The target is the NIF system FeS cluster assembly NifU N-terminal domain-containing protein from Chloroflexota.

Target sequence: MTDISEEYFSNIYKDVIMDHFRNPRNGEAIDEYDYCREETNPFCGDKISFKIKLSPERVIINVSAVAEGCTVIKAASSLLSVFIEQSSIDELPGKIEKFEQFLKNNDESVGYPELGELSELGIVRQHPVRLKCVLLPVRALNNIINQS

Starting binder: GMKEIAEFVAELPGDELDDISTRDVLHDVLMLQNMLEYADLGEEERKETEEYHKMYLAELIRRVERAKAQ

Predicted starting complex, target first:
């Protein structure tokens, strides 16, 4: 018998999301960086601070992603920090744009293999309130892109 | 009221792996409440926000009542 009272709020997070929430990658501040951006959601107080250090060849060699707020903003910030590590900052706009396409697309037949574990955030497609938590670190990275 | 619920939720044990935590539900109720009170929402966005606020608040109350019964 399917439990009809099972709802929207149950059985949502997979192991990858909980791992990144509990064990955030790049979760400590760094002293040396070329770009820094902080974003806040004024309605809930969620906050993300990204800092990025580039090599002379414009490769992202250090990332700091310090997040405060819900499970999803912490996991998303951690996952995004890993996703951008060791990429050229010149490739970053395309990488972030692909993730934005993924978040907007509900067609399950379209694959996004280049996203790797970042695709675990697809659960927010059906949870618009949670999507706001994912979009805050995306906004921070887009603002860094615009300044680079 | 909401202050009493928030204090109760703060003392609950840790979250289950598979569920949106009660702390996340509370976080969302408060965010939706602030949006309704302070954000410049269009007509459709306000209606949608009100529907989510009702749904999340009902879930928060359900979880608090369940926890108190134990």
């Amino acid at each position: 018998m399917t439990d009809i009272s099972e709802e929207y709020f149950s059985n949502i997070y997979k192991d990858v999301i909980m791992d990144h929430f509990r064990n955030p990658r790049n979760g400590e501040a760094i002293d040396e960086y070329d770009y820094c951006r902080e974003e806040t959601n004024p309605f809930c107080g969620d906050k993300i601070s990204f800092k990025i250090k580039l090599s002379p060849e414009r490769v992202i060699i250090n990332v700091s992603a310090v997040a405060e707020g819900c499970t999803v903003i912490k996991a998303a910030s951690s996952l995004l920090s890993v996703f951008i590590e060791q990429s050229s900052i010149d490739e970053l706009p395309g990488k972030i744009e692909k993730f934005e396409q993924f978040l907007k697309n509900n067609d399950e037949s379209v694959g996004y293999p280049e996203l790797g574990e970042l695709s675990e955030l697809g659960i927010v497609r059906q949870h618009p309130v949670r999507l706001k938590c994912v979009l805050l670190p995306v906004r921070a990275l887009n603002n860094i892109i615009n300044q680079s | 009221g909401m202050k009493e619920i928030a204090e109760f939720v703060a003392e609950l044990p840790g979250d289950e792996l598979d569920d949106i935590s009660t702390r996340d539900v509370l976080h969302d109720v408060l965010m939706l409440q602030n949006m309704l009170e302070y954000a410049d929402l269009g007509e459709e966005e306000r209606k949608e926000t009100e529907e989510y606020h009702k749904m999340y608040l009902a879930e928060l109350i359900r979880r608090v009542e369940r926890a108190k019964a134990q």

All structures and binding effects here are computed and would need experiments to confirm them.

## Mutant 1

Problem: With D24I, would the binder hold the target more firmly?

Solution: No, far less firmly, by prediction, and its position becomes uncertain. In binder helix 2, D24 hydrogen-bonds to target T71, including its backbone, and forms a salt bridge with target R130. Isoleucine's hydrocarbon side chain can do neither, which probably explains the loss.

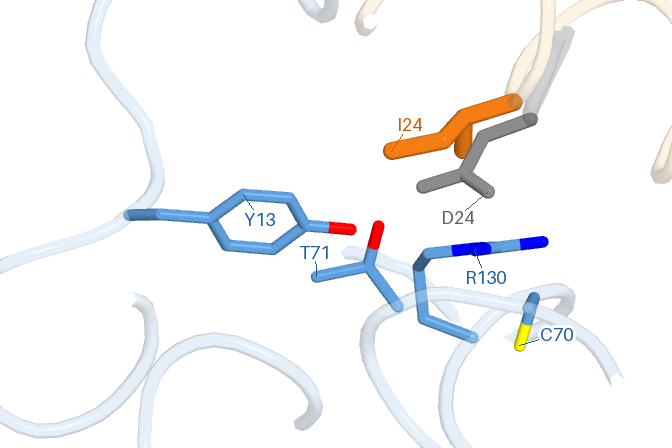
D24I overlaid on the earlier pose, with the old side chain gray, the new orange, and target Y13, C70, T71 and R130 blue. Throughout, dashed lines are the polar contacts of just the one model drawn; the text goes by what most predictions agree on, which may be fewer bonds.

## Mutant 2

Problem: Is the D24N, Y52L, Y56T mutant going to bind worse?

Solution: Yes, much worse in the model, with no reliable placement. Asparagine lacks the charge that paired D24 with target R130. Helix 3 also loses the rings that lay against target P128 and V129 (Y52) and Y8, F9 and V129 (Y56). Any of these losses could matter.

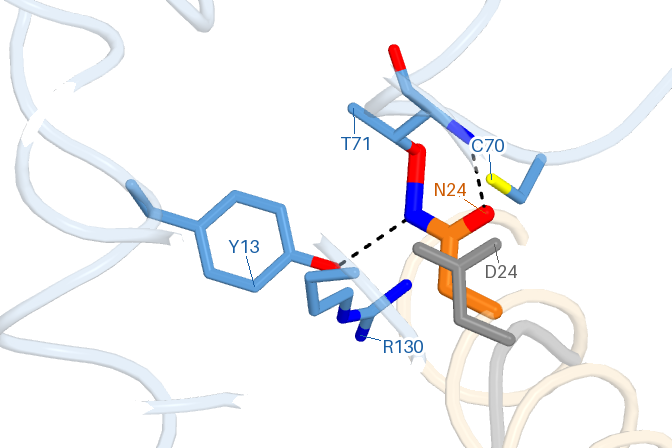
D24N beside target Y13, C70, T71 and R130.

## Mutant 3

Problem: Would M31F, N34L and Y52M bind less well than the working design?

Solution: Yes, predicted binding falls sharply, and the arrangement is doubtful. Binder M31 fitted against target F43, C44 and K132, where a rigid ring may not. Leucine cannot repeat N34's hydrogen bond to the target F43 backbone, and binder position 52 loses its ring. The effects cannot be separated.

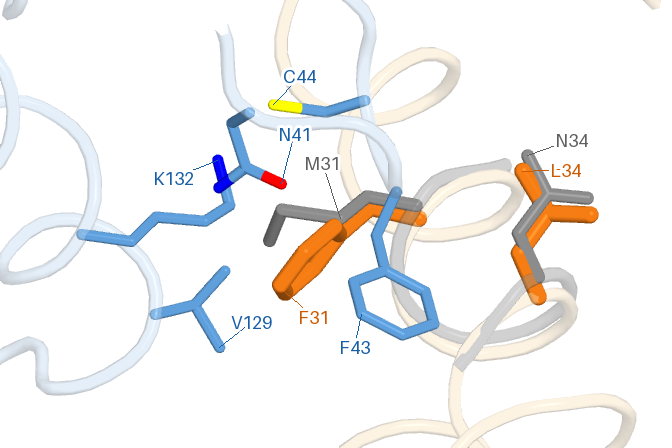
M31F and N34L near target F43, C44 and K132.

## Mutant 4

Problem: Would D18Q, E45L and Y52F give a firmer hold?

Solution: Yes, a far firmer one is predicted, and this becomes the working design. F52 covers target P128 and V129 as tyrosine did, without the hydroxyl. Q18 loses a backbone hydrogen bond to target I12, and neither it nor L45 makes steady contact. Helix 2 changes partners: binder L17 and S21 reach target Y13, while binder I20 leaves target F9 and I12 for F21. This repacking may help, but no single replacement can be credited from this mutant.

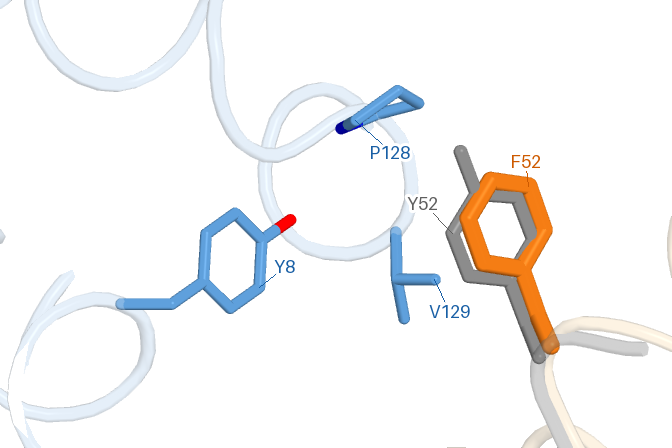
Y52F beside target Y8, P128 and V129.

## Mutant 5

Problem: Is the F52E, Y56N, R62N mutant going to bind worse?

Solution: Yes, the computed loss is large. E52 gains a hydrogen bond to the target V129 backbone but puts charge on a nonpolar patch. N56 keeps target F9 and loses V129, while binder positions 62 and 66 lose salt bridges to target E6. One new bond apparently cannot repay all this.

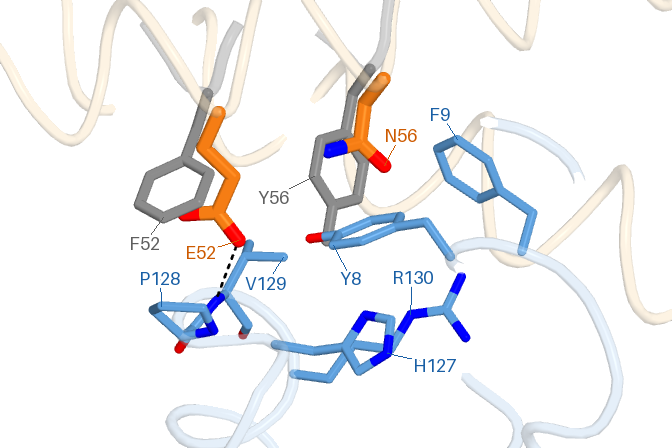
F52E and Y56N near target F9, P128 and V129.

## Mutant 6

Problem: Would F52V bind less well than the working design?

Solution: Yes, far less well, the model suggests. Phenylalanine spanned target P128 and V129, whereas valine only grazes V129. Binder L17 and S21 also lose target Y13. Being nonpolar seems insufficient here without enough reach.

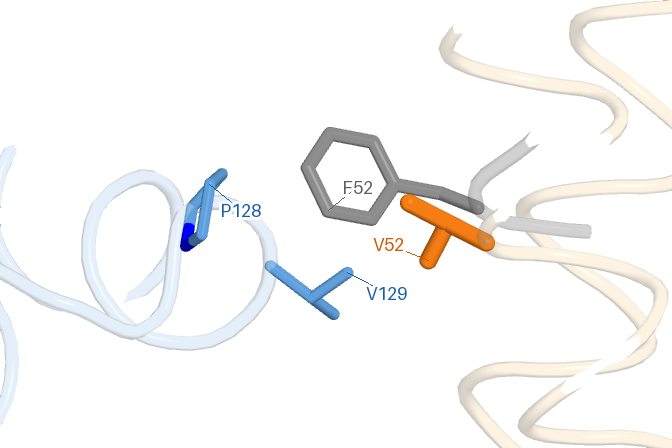
F52V beside target P128 and V129.

## Mutant 7

Problem: Would E59R make the binder hold more firmly?

Solution: No, the predicted hold is about the same, so E59 stays. Arginine keeps this helix 3 position's contact with target F9, adding a hydrogen bond to the target I4 backbone and a salt bridge to target E6. Binder R63 also gains a bridge to E6, but R62 loses one, so the changes may largely cancel.

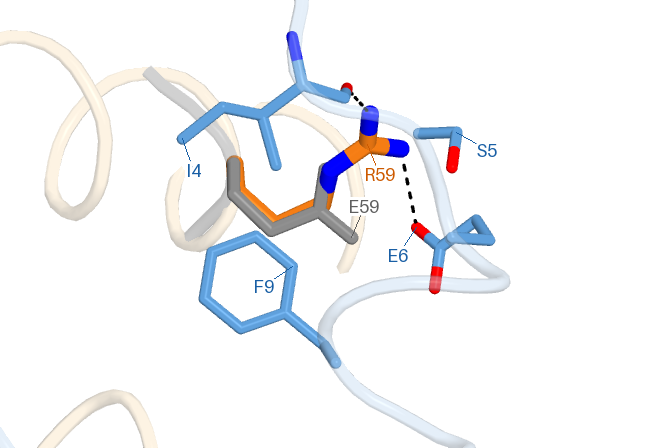
E59R with target I4, S5, E6 and F9.

## Mutant 8

Problem: Is the M35L, A39E, R66K mutant going to bind worse?

Solution: Yes, much worse by prediction, with no dependable pose. Binder M35 and the loop residue A39 both rested against target F43, and binder R66 paired with target E6. Lysine keeps that charge, so branching or charge beside F43 is a plausible but untested cause.

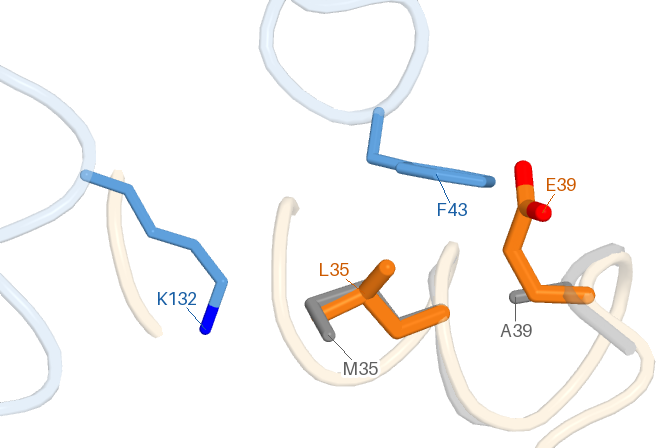
M35L and A39E overlaid on the earlier pose, near target F43 and K132.

## Mutant 9

Problem: Would L17I bind less well than the working design?

Solution: No, it is expected to bind about as well, and L17 stays. Isoleucine preserves leucine's contact with target Y13 and adds target M18. Either nonpolar shape seems to suit this end of helix 2.

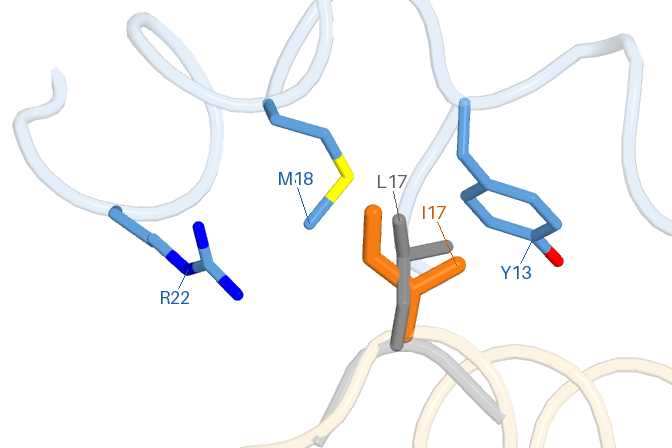
L17I beside target Y13, M18 and R22.

## Mutant 10

Problem: Would M35W, Y56I and E59F tighten the hold?

Solution: No, the modelled hold is far weaker and the placement uncertain. Tryptophan may crowd target F43, which M35 touched. Meanwhile, isoleucine removes the ring lying on target F9 and V129, and phenylalanine adds bulk where E59 met F9. The blame cannot be assigned.

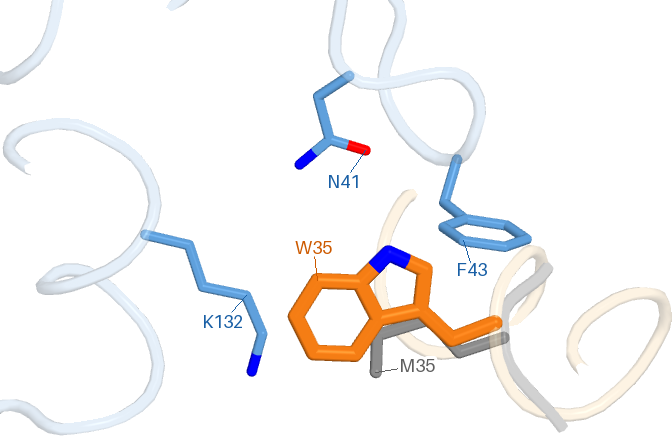
M35W overlaid on the earlier pose, near target N41, F43 and K132.

## Mutant 11

Problem: Is the A39V mutant going to bind worse?

Solution: Yes, predicted binding drops steeply, and no convincing pose emerges. Alanine's methyl group sat against target F43. Valine's extra branches may crowd that ring or strain the binder's loop, which would also fit the earlier mutant carrying A39E.

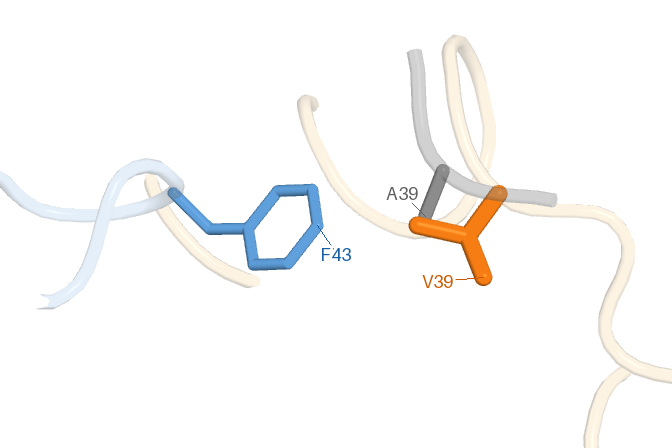
A39V beside target F43.

## Mutant 12

Problem: Would I20M, Y38W and F52E bind less well than the working design?

Solution: Yes, far less well in the calculation, which cannot place the binder reliably. Binder I20 touched target F21, and Y38 only brushed target F43. Glutamate again replaces the ring over target P128 and V129, a likely cost, though the other replacements may contribute.

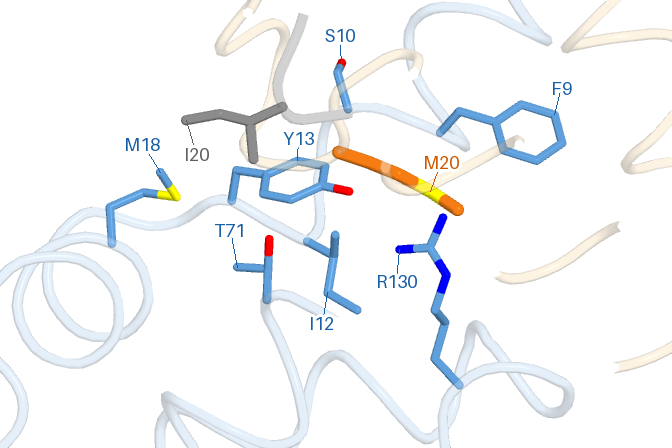
I20M overlaid on the earlier pose, near target F9, Y13, M18 and R130.

## Mutant 13

Problem: Would D28I, F52V and R62Y give a firmer hold?

Solution: No, a much looser one is predicted, with the pose in doubt. The replacements remove the charges linking binder D28 to target R130 and binder R62 to target E6. Since F52V was already costly alone, the value of those bridges remains unclear.

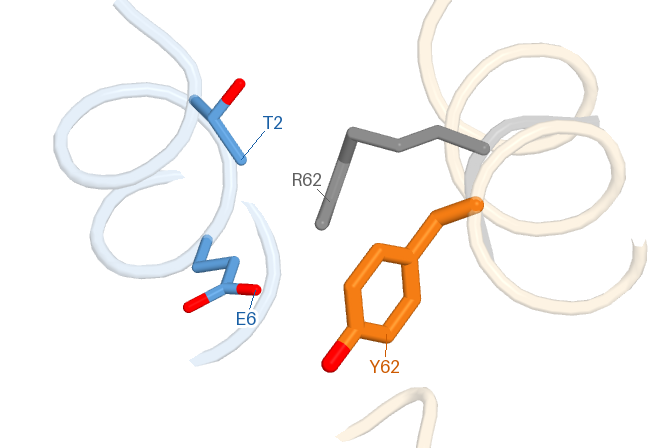
R62Y overlaid on the earlier pose, near target T2 and E6.

## Mutant 14

Problem: Is the S21I, R23K, F52Y mutant going to bind worse?

Solution: No, the computed binding is about equal, and the working design stands. I21 trades serine's hydrogen bond to the target F9 backbone for packing against F9, while keeping target Y13. Binder position 23 makes no steady contact either way, and Y52 still covers target P128 and V129. The replacements could be neutral or could offset each other.

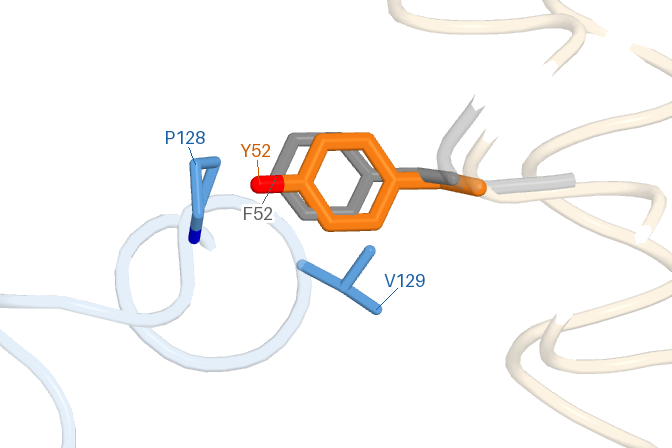
F52Y beside target P128 and V129.

## Mutant 15

Problem: Would I20F, D24E and M55S bind less well than the working design?

Solution: Yes, far less well by prediction, and the binder shifts. F20 leaves target F21 for Y8, F9 and R130. E24 keeps its bonds to target T71 and pairs with R130, but loses target Y13, as do binder L17 and S21. The small S55 gives up target Y8 and F9 for I4. Lost packing around Y13 may outweigh the new contacts.

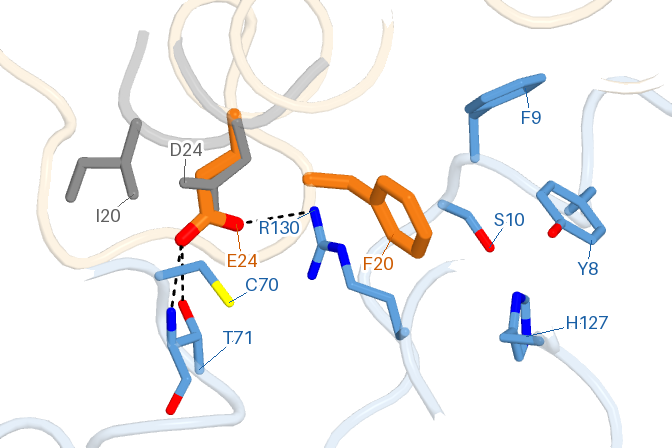
I20F and D24E near target Y8, F9, T71 and R130, with the old binder overlaid on the new pose.

## Mutant 16

Problem: Would F52Y alone make the binder hold more firmly?

Solution: No, far less firmly in the model. Both rings touch target P128 and V129, so local contacts do not explain it. Farther away, binder L17 and S21 lose target Y13, and binder I20 loses target F21. The hydroxyl may alter how the binder sits, suggesting that Y52F mattered in mutant 4 and that something compensated for F52Y in mutant 14.

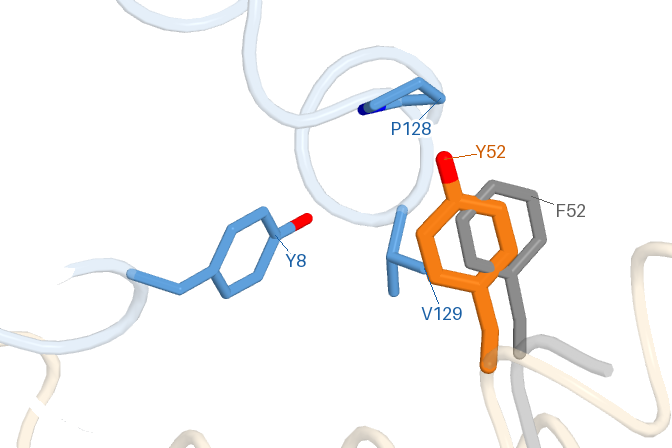
F52Y with target Y8, P128 and V129.

## Mutant 17

Problem: Is the S21I mutant going to bind worse?

Solution: No, it is predicted to bind better, and it becomes the working design. Serine's hydrogen bond to the target F9 backbone goes, but isoleucine packs against target S10 and Y13. The added nonpolar surface probably outweighs that bond, and may have been the compensation in mutant 14.

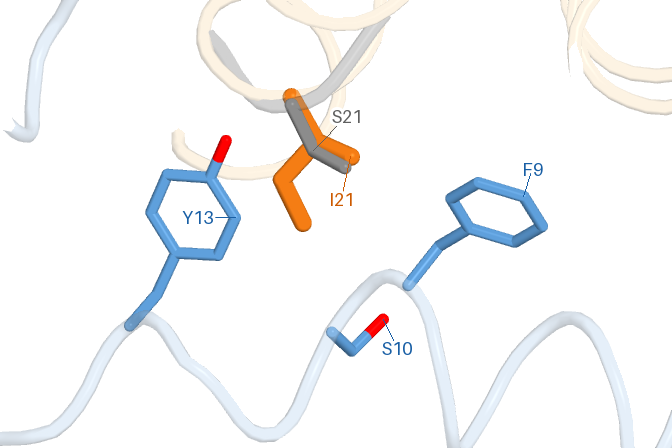
S21I beside target F9, S10 and Y13.

## What the predictions favor

The best design carries D18Q, S21I, E45L and Y52F, and is predicted to bind far better than the start, with a confidently modelled interface.

Final binder: GMKEIAEFVAELPGDELQDIITRDVLHDVLMLQNMLEYADLGEELRKETEEFHKMYLAELIRRVERAKAQ

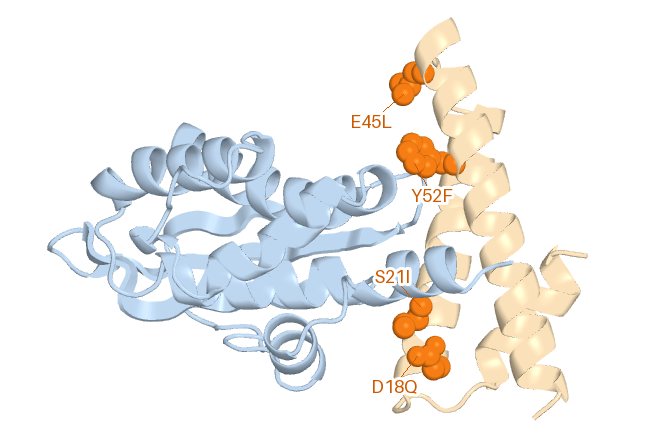
The final complex, with the target pale blue, the binder pale orange and the changed side chains as orange spheres.

The predictions favor nonpolar side chains at binder positions 17, 20 and 21, against target Y13, M18, F21 and S10. They also favor phenylalanine at binder position 52 over target P128 and V129, and small alanine at position 39 beside target F43. Between these patches, binder D24 supplies hydrogen bonds to target Y13 and T71.

Other contacts persist but were not tested singly. Binder H27 bonds to target D46, D28 pairs with target R130, and M31, N34 and M35 surround target F43. Binder M55 and Y56 cover target F9, while helix 3 arginines meet target E6.

The modelled results argue against a hydrocarbon side chain at binder position 24, extra bulk at 39, and valine, tyrosine or probably glutamate at 52. Added contacts alone, as with E59R and L17I, need not improve predicted binding.